# Side-chain changes in a minibinder against a DUF2507 protein

The target was a DUF2507 domain-containing protein from Bacillaceae.

Target sequence: MEEYTKIDQNTISSLVTTGAGYDIMRYQTLPDFLGQDAPYLLYLMGKNMARKTLINNYDELYEFFQYMGWGDLSLVKEKKKEMIFRLTGHIIEKRLSQDLFHIDYRIECGFLAETIQTLTGETYECLEEKYTKEKYIELTAMIT

Starting binder sequence: SAEKAANIIRQEKAYISDQRIIAVIDELIAAIENGDSPDEVIAVRQKLMGLKTDSPTTAFYVHRITQRARKHIDEEREN

Predicted structure:
Amino acid sequence: MEEYTKIDQNTISSLVTTGAGYDIMRYQTLPDFLGQDAPYLLYLMGKNMARKTLINNYDELYEFFQYMGWGDLSLVKEKKKEMIFRLTGHIIEKRLSQDLFHIDYRIECGFLAETIQTLTGETYECLEEKYTKEKYIELTAMIT
Amino acid sequence: SAEKAANIIRQEKAYISDQRIIAVIDELIAAIENGDSPDEVIAVRQKLMGLKTDSPTTAFYVHRITQRARKHIDEEREN
Repeated sequence: MEEYTKIDQNTISSLVTTGAGYDIMRYQTLPDFLGQDAPYLLYLMGKNMARKTLINNYDELYEFFQYMGWGDLSLVKEKKKEMIFRLTGHIIEKRLSQDLFHIDYRIECGFLAETIQTLTGETYECLEEKYTKEKYIELTAMIT
Repeated sequence: SAEKAANIIRQEKAYISDQRIIAVIDELIAAIENGDSPDEVIAVRQKLMGLKTDSPTTAFYVHRITQRARKHIDEEREN
């Protein structure tokens, strides 16, 4: 087993990339390569990414989503067995309004589920729901 | 809404090829769309959870479907 240095906020803020490179790789190249299992594998990739990323609290989680270009993540409601988050912002609106790519949130869901598990000690799984007219994505983390 | 829950479940169903499992998912969708009581939806959800598969990807999609159904059940009970 190889040891990995966890990615911290200072490392994230020093990275430079273009939006086109990310979008093409994330929404076309990667799903095409993974094939029919892409939604399952992307979710697992999100969980693996979370295990290699140091997130100590929810503020760091929200900041990470910003740096990754995943959107503005906020907690909308917390219930006994679930936490309801919302993704908003310019990048979300742009992705919801275009036909070039099939936009999925499987990586974001896996990342969120694993991070919440680390922060709370409870096992979570995450579901996504698109609200295209309202211009946001709802991410629901539910205790299993 | 029931329509949104059913549509999300249909999206996950598209990744499943086991016809035995698909048939029970179709029962679940119908129960949700018909506005069946939470207890009736629970019964179909439990039937789905009782089906076994050797496919990790199928198990993953079924689990997501049962989670969405649980969310629907909880929402209906809050009314």

All structures and effects came from a model that predicted and rated each interface, not from measurement.

## Round 1: Arg64Met

Arg64, in binder helix 4, was changed to methionine. On the target, the arginine had formed a salt bridge with Glu128, hydrogen-bonded to the Cys126 backbone and rested against Leu127, while lying near the positively charged Arg106.

Computed binding went up sharply, and the variant became the parent. Met64 lay against target Tyr43 and Glu125, while binder Tyr15 and Tyr61 gained contacts around target Gln36 and Tyr40. Replacing a repelled charge with a flexible, nonpolar side chain was probably worth more than the lost polar bonds.

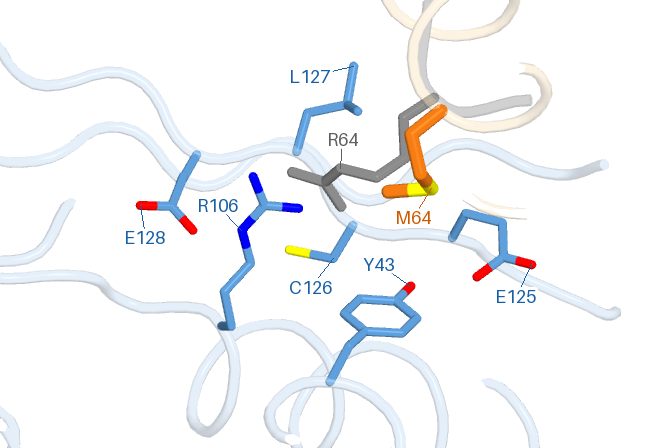
Arg64Met, with the old side chain in gray, the new in orange, and target residues including Tyr43, Arg106 and Glu128 in blue. Here and below, any dashes link polar atoms that lie close in one sampled model; the text follows the consensus of the predictions, so the two can differ.

## Round 2: Lys4Tyr, His63Phe and Glu78Thr

Three binder residues changed together. In helix 1, Lys4, which touched target Glu129 and Tyr131 and hydrogen-bonded to the Lys130 backbone, became tyrosine. In helix 4, His63, hydrogen-bonded to target Glu125, became phenylalanine, and Glu78, paired with target Lys79, became threonine.

The variant greatly underperformed the parent in silico and was dropped. It could not be placed reliably on the target. Losing several polar interactions may have been responsible, but no single change could be blamed.

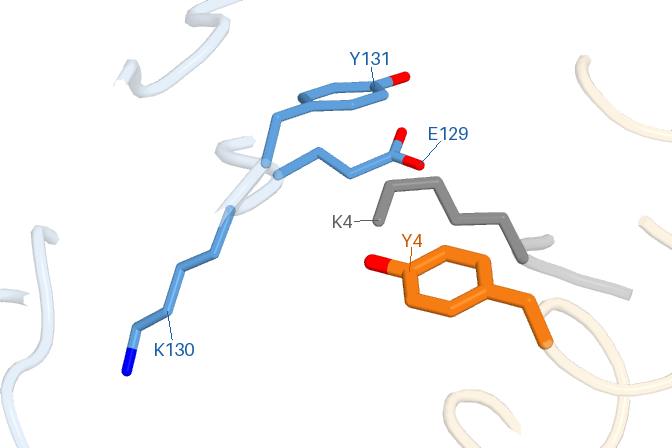
Lys4Tyr beside target Glu129, Lys130 and Tyr131.

## Round 3: Phe60Val

Phe60, whose ring projected from binder helix 4 against target Tyr40 and Tyr43, was replaced by valine.

This change was computed to be strongly unfavorable and was not kept. The position of the binder became uncertain, so new contacts could not be assigned. Valine is hydrophobic but short, and presumably could not span the two tyrosines as an aromatic ring did.

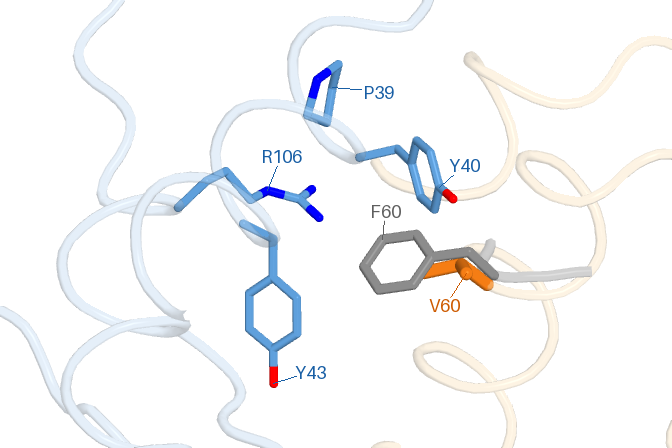
Phe60Val with target Pro39, Tyr40, Tyr43 and Arg106.

## Round 4: Glu12Asp

Glu12 in binder helix 1, the salt-bridge partner of target Arg106, was shortened to aspartate.

The variant was predicted to bind more weakly, and the parent stayed. The salt bridge survived, while binder Arg68 gained one with target Glu128 but also came close to the like charge of Arg106. The shorter acid may have held its partner only through a less comfortable arrangement of nearby charges.

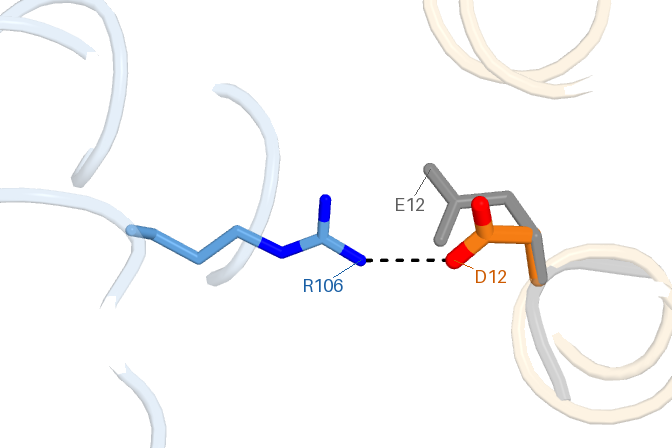
Glu12Asp and target Arg106.

## Round 5: Gln67Trp

Tryptophan replaced Gln67, a residue of binder helix 4 that leaned on target Leu127.

Computed binding went down steeply, so glutamine was retained. Trp67 touched target Glu125, Leu127 and Thr144, but binder Tyr15, Tyr61 and His63 lost interactions, and binder Arg68 approached target Arg106. The bulky ring probably gained its local contacts at the expense of the wider fit.

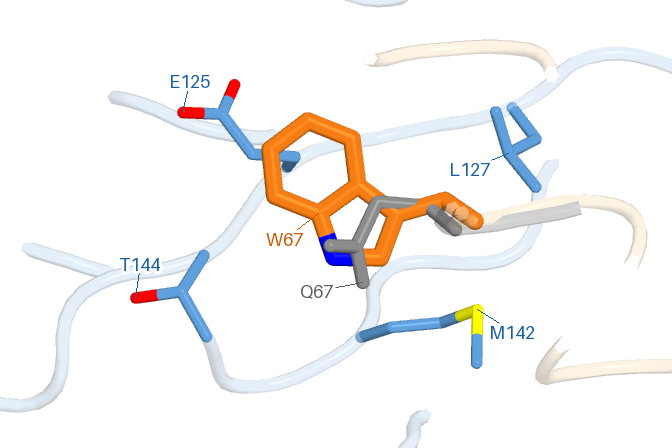
Gln67Trp among target Glu125, Leu127, Met142 and Thr144.

## Round 6: Lys71Thr

Lys71 in binder helix 4 became threonine. The lysine had formed salt bridges with target Glu129 and Glu138 and stretched across Thr140 and Met142.

The variant underperformed in silico and was set aside. Thr71 only grazed target Glu82 and Met142. Binder Lys4 picked up target Glu138 but gave up its bond to the Lys130 backbone. Threonine apparently lacked the reach and charge suited to this acidic patch.

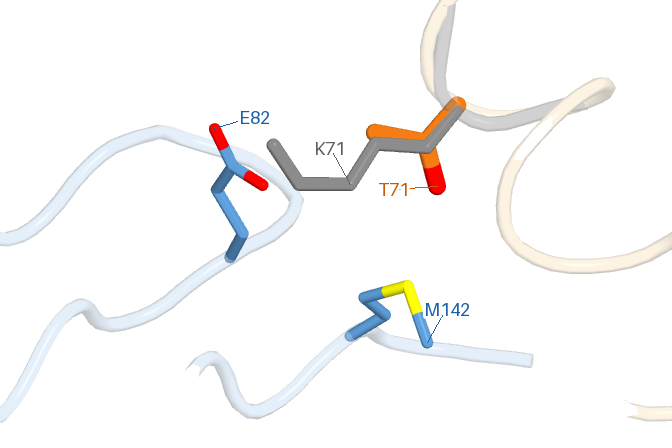
Lys71Thr near target Glu82 and Met142, with the old binder superimposed on the new pose.

## Round 7: Phe60Arg

Binder Phe60, the aromatic partner of target Tyr40 and Tyr43, was changed to arginine.

The resulting design was predicted to bind far more weakly and was discarded. Arg60 still reached both tyrosines and added a salt bridge with target Glu125, but it also sat near target Lys47. Repulsion and the loss of ring-to-ring packing likely outweighed the new ion pair.

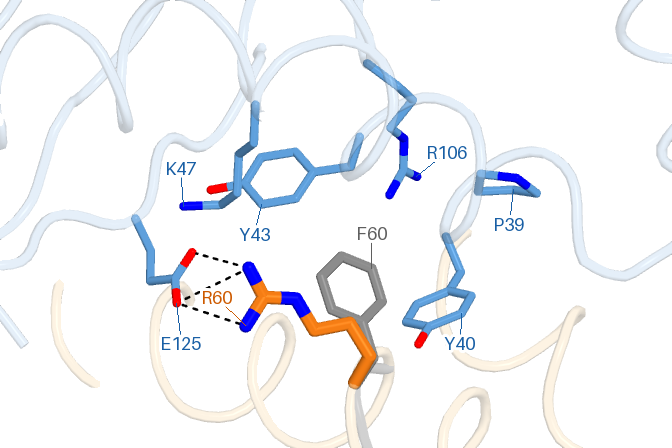
Phe60Arg with target Tyr40, Tyr43, Lys47 and Glu125.

## Round 8: Lys4Val

Valine was substituted for binder Lys4, which lay along target Glu129 and Tyr131 and bonded to the Lys130 backbone.

The change was computed to be highly unfavorable, leaving the parent in place. Of those contacts, Val4 kept only Glu129. A short, uncharged side chain probably could not bridge to this target strand, and it had no donor for the hydrogen bond.

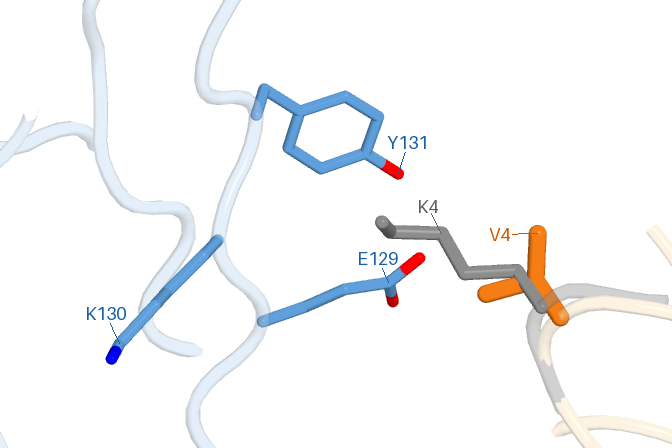
Lys4Val next to target Glu129, Lys130 and Tyr131.

## Round 9: Ile8Lys, Glu12Asp and Tyr15Phe

Along binder helix 1, Ile8 became lysine, Glu12 aspartate and Tyr15 phenylalanine. On the target, the isoleucine had touched Glu129, the glutamate Arg106, and the tyrosine Gln36 and Pro39.

The combination underperformed in silico by a wide margin and was rejected. Lys8 merely brushed target Glu128, Asp12 kept the salt bridge, and Phe15 held only target Pro39. Binder Lys4 and Thr57 also lost contacts. Glu12Asp had cost less alone, suggesting that one or both of the other changes added to the loss.

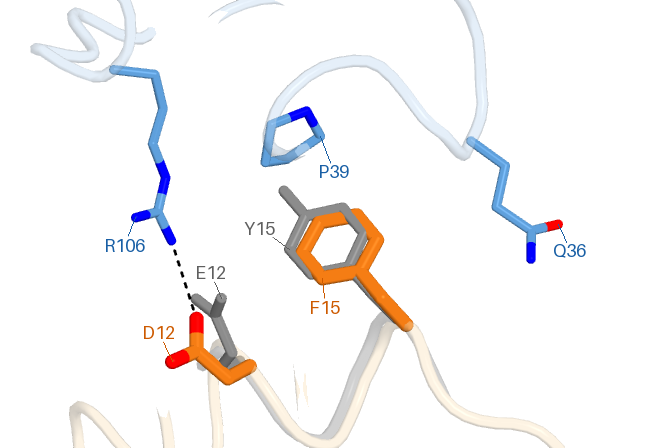
Tyr15Phe and Glu12Asp with target Gln36, Pro39 and Arg106.

## Round 10: Ala14Tyr, Tyr15Lys and Phe60Trp

In binder helix 1, Ala14, whose backbone bonded to target Gln36, became tyrosine, and Tyr15, against target Gln36 and Pro39, became lysine. Binder Phe60, on target Tyr40 and Tyr43, became tryptophan.

Computed binding went down, and none of the changes was kept. Trp60 covered both tyrosines plus target Pro39 and Arg106, but Tyr14 found no lasting partner and Lys15 scarcely reached Pro39. A looser hold by helix 1 was one plausible cause, although the effect of the larger ring could not be separated.

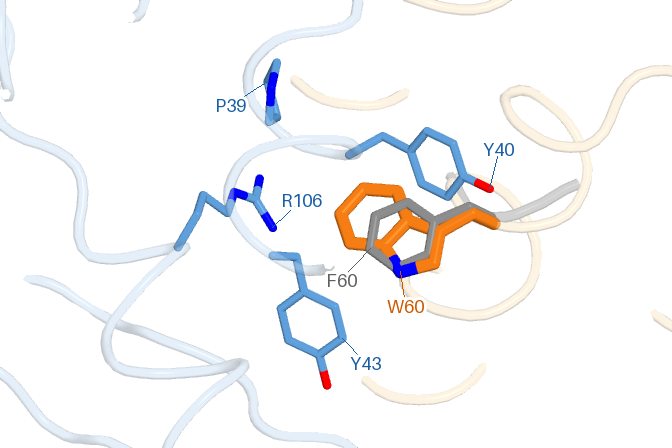
Phe60Trp among target Pro39, Tyr40, Tyr43 and Arg106.

## Round 11: Lys4Arg

Binder Lys4, in contact with target Glu129, Tyr131 and the Lys130 backbone, was changed to arginine.

This variant was predicted to bind more tightly and became the parent. Arg4 preserved those contacts and added a salt bridge with Glu129. Its broad guanidinium group probably allowed it to engage the acid and the backbone at once.

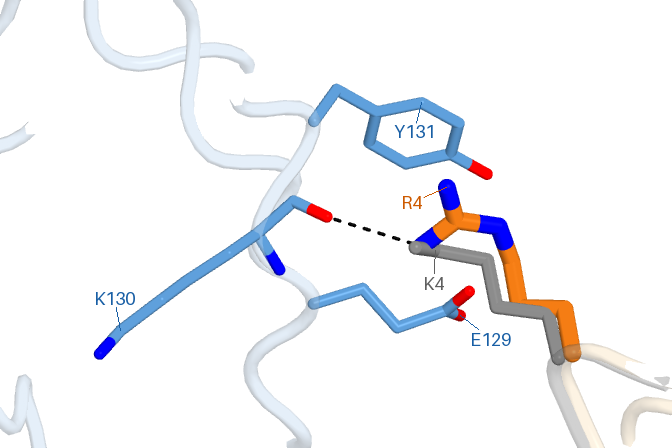
Lys4Arg alongside target Glu129, Lys130 and Tyr131.

## Round 12: Gln67Leu

Leucine replaced binder Gln67, which rested on target Leu127.

Computed binding was essentially unchanged, and the parent was retained. Leu67 touched target Glu125, Leu127 and Thr144. Meanwhile, binder His63 lost its hydrogen bond to Glu125, and binder Arg68 switched its salt bridge from target Glu129 to Glu128. Gains and losses seemed to cancel. Leucine reached the same residues as tryptophan had, so its smaller bulk may explain why it was tolerated.

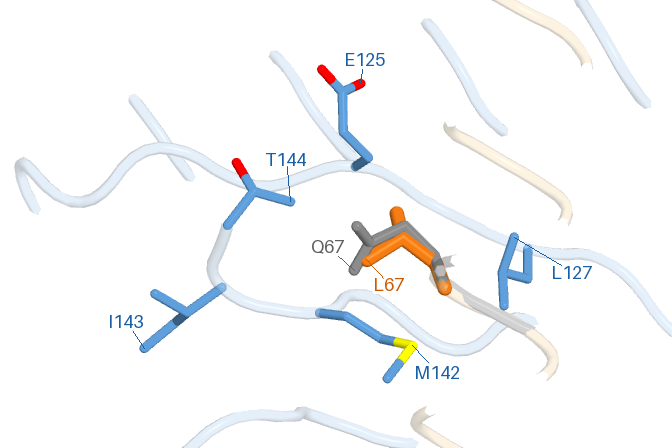
Gln67Leu with target Glu125, Leu127 and Thr144.

## Round 13: Thr57Arg

Thr57 in binder helix 4 became arginine. The threonine had hydrogen-bonded to target Asp37 and nestled against that residue and Tyr40.

The variant performed about as well as the parent in silico and was not adopted. Arg57 formed a salt bridge with Asp37, kept Tyr40 and reached target Gln36. One polar interaction had apparently been traded for another of similar value.

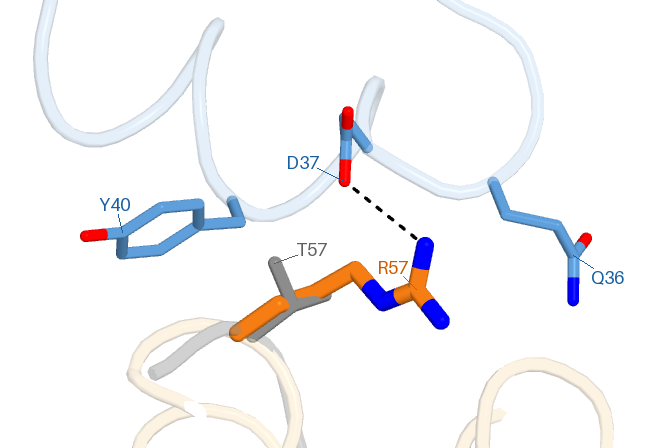
Thr57Arg near target Gln36, Asp37 and Tyr40.

## Round 14: Tyr61Asn

Tyr61 in binder helix 4, which lay against target Pro39 and Tyr40 and bonded to the Gln36 backbone, was changed to asparagine.

The change was computed to be roughly neutral, and tyrosine stayed. Asn61 made only glancing contact with Pro39, but binder Ala14, Pro56 and Lys71 gained contacts with target Gln36, Tyr40 and Leu127, respectively. These may have compensated, or the ring may have contributed less than its contacts suggested.

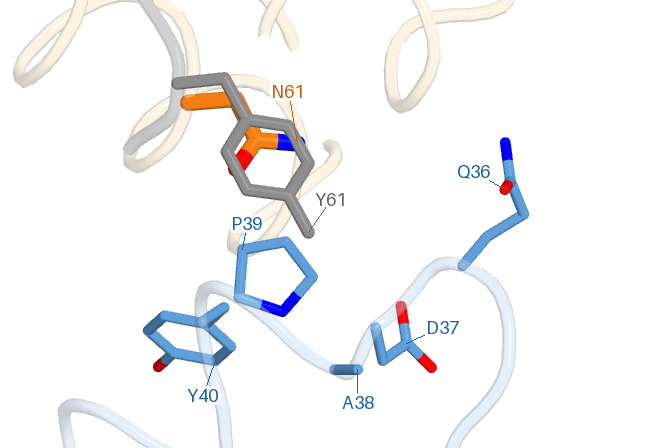
Tyr61Asn beside the target segment from Gln36 to Tyr40.

## Round 15: Arg4Trp

Tryptophan replaced binder Arg4, which paired with target Glu129, touched Tyr131 and bonded to the Lys130 backbone.

Computed binding went down markedly, so arginine remained. Trp4 contacted Tyr131 and hydrogen-bonded to Glu129, but both the salt bridge and the backbone bond were gone. Together with the valine result, this suggested that packing could not substitute for a long, positively charged side chain here.

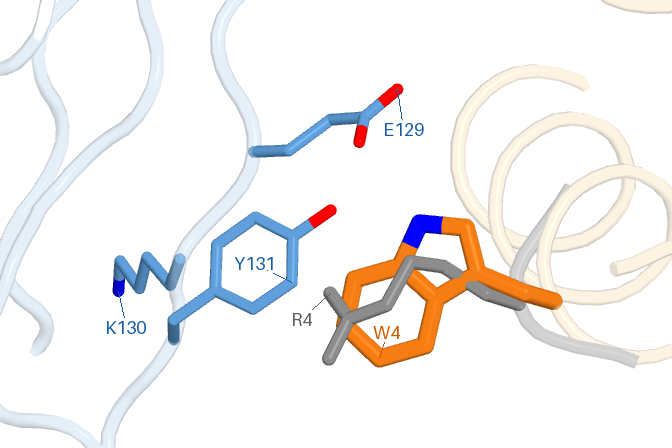
Arg4Trp with target Glu129, Lys130 and Tyr131.

## Round 16: Thr57Ser, Gln67Leu and His72Tyr

In binder helix 4, Thr57 became serine, Gln67 leucine and His72 tyrosine. The threonine had touched target Asp37 and Tyr40, the glutamine had touched target Leu127, and the histidine had made no consistent contact.

The combination outperformed the parent in silico, and all three changes were carried forward. Ser57 kept the threonine's contacts, Leu67 added target Glu125 and Thr144, and Tyr72 still had no steady partner. Binder Tyr61 shifted its hydrogen bond from target Gln36 to Asp37, and binder Arg68 bonded to the backbone of target Glu128. Gln67Leu alone had been neutral, and the contacts did not reveal which change or pairing produced the gain.

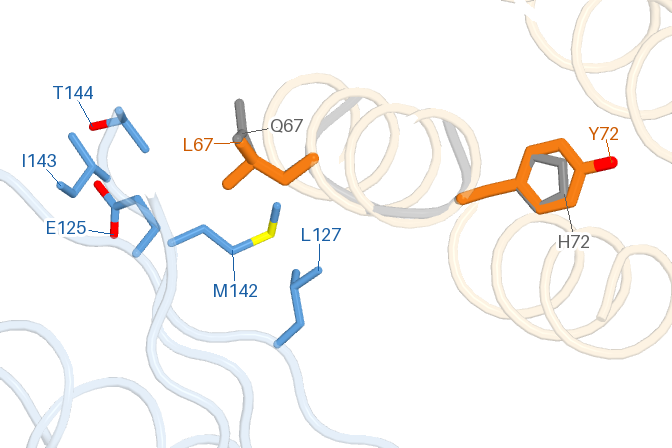
Gln67Leu and His72Tyr, shown with target Glu125, Leu127 and Thr144.

## Round 17: Met64Trp

Binder Met64, which in this parent lay against target Tyr43 and Leu127, was enlarged to tryptophan.

The change was computed to be unfavorable and was not retained. Trp64 additionally reached target Pro39 and Arg106, but binder Ser57 and Tyr61 lost interactions with target Asp37, and binder Arg68 came near Arg106. The rigid ring probably fitted less easily than the slender methionine.

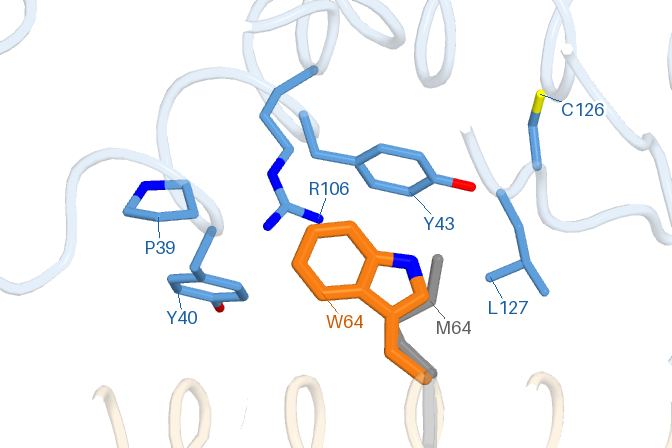
Met64Trp among target Pro39, Tyr43, Arg106 and Leu127.

## The resulting design

The best design was that of round 16, carrying Lys4Arg, Thr57Ser, Arg64Met, Gln67Leu and His72Tyr. It was predicted to bind far more tightly than the start, and its interface was modelled with confidence.

Final binder sequence: SAERAANIIRQEKAYISDQRIIAVIDELIAAIENGDSPDEVIAVRQKLMGLKTDSPSTAFYVHMITLRARKYIDEEREN

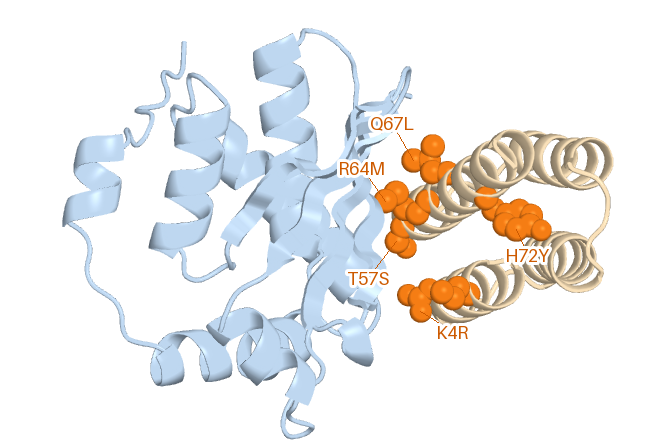
The whole complex, with the target in pale blue, the binder in pale orange and the side chains that differ from the start as orange spheres.

## What the predictions favored

At the center of the interface, the predictions favored nonpolar binder side chains of the appropriate size: phenylalanine at position 60 against target Tyr40 and Tyr43, and methionine at 64 against target Tyr43 and Leu127. Arginine was strongly disfavored at both positions, where it lay near a positive target residue, and valine appeared too small at 60.

Around this center, they favored long side chains of complementary charge. Binder position 4 did best with arginine, followed by lysine, facing target Glu129 and the Lys130 backbone. Lysine at 71 suited target Glu138, and glutamate at 12 was preferred to aspartate opposite target Arg106. Binder positions 57 and 61 were more permissive, and 67 accepted glutamine or leucine.

The predictions argued against shortening these charged side chains and against tryptophan at binder positions 4, 64 or 67. At 64 and 67, the large ring touched more of the target while neighboring interactions were lost, and computed binding went down.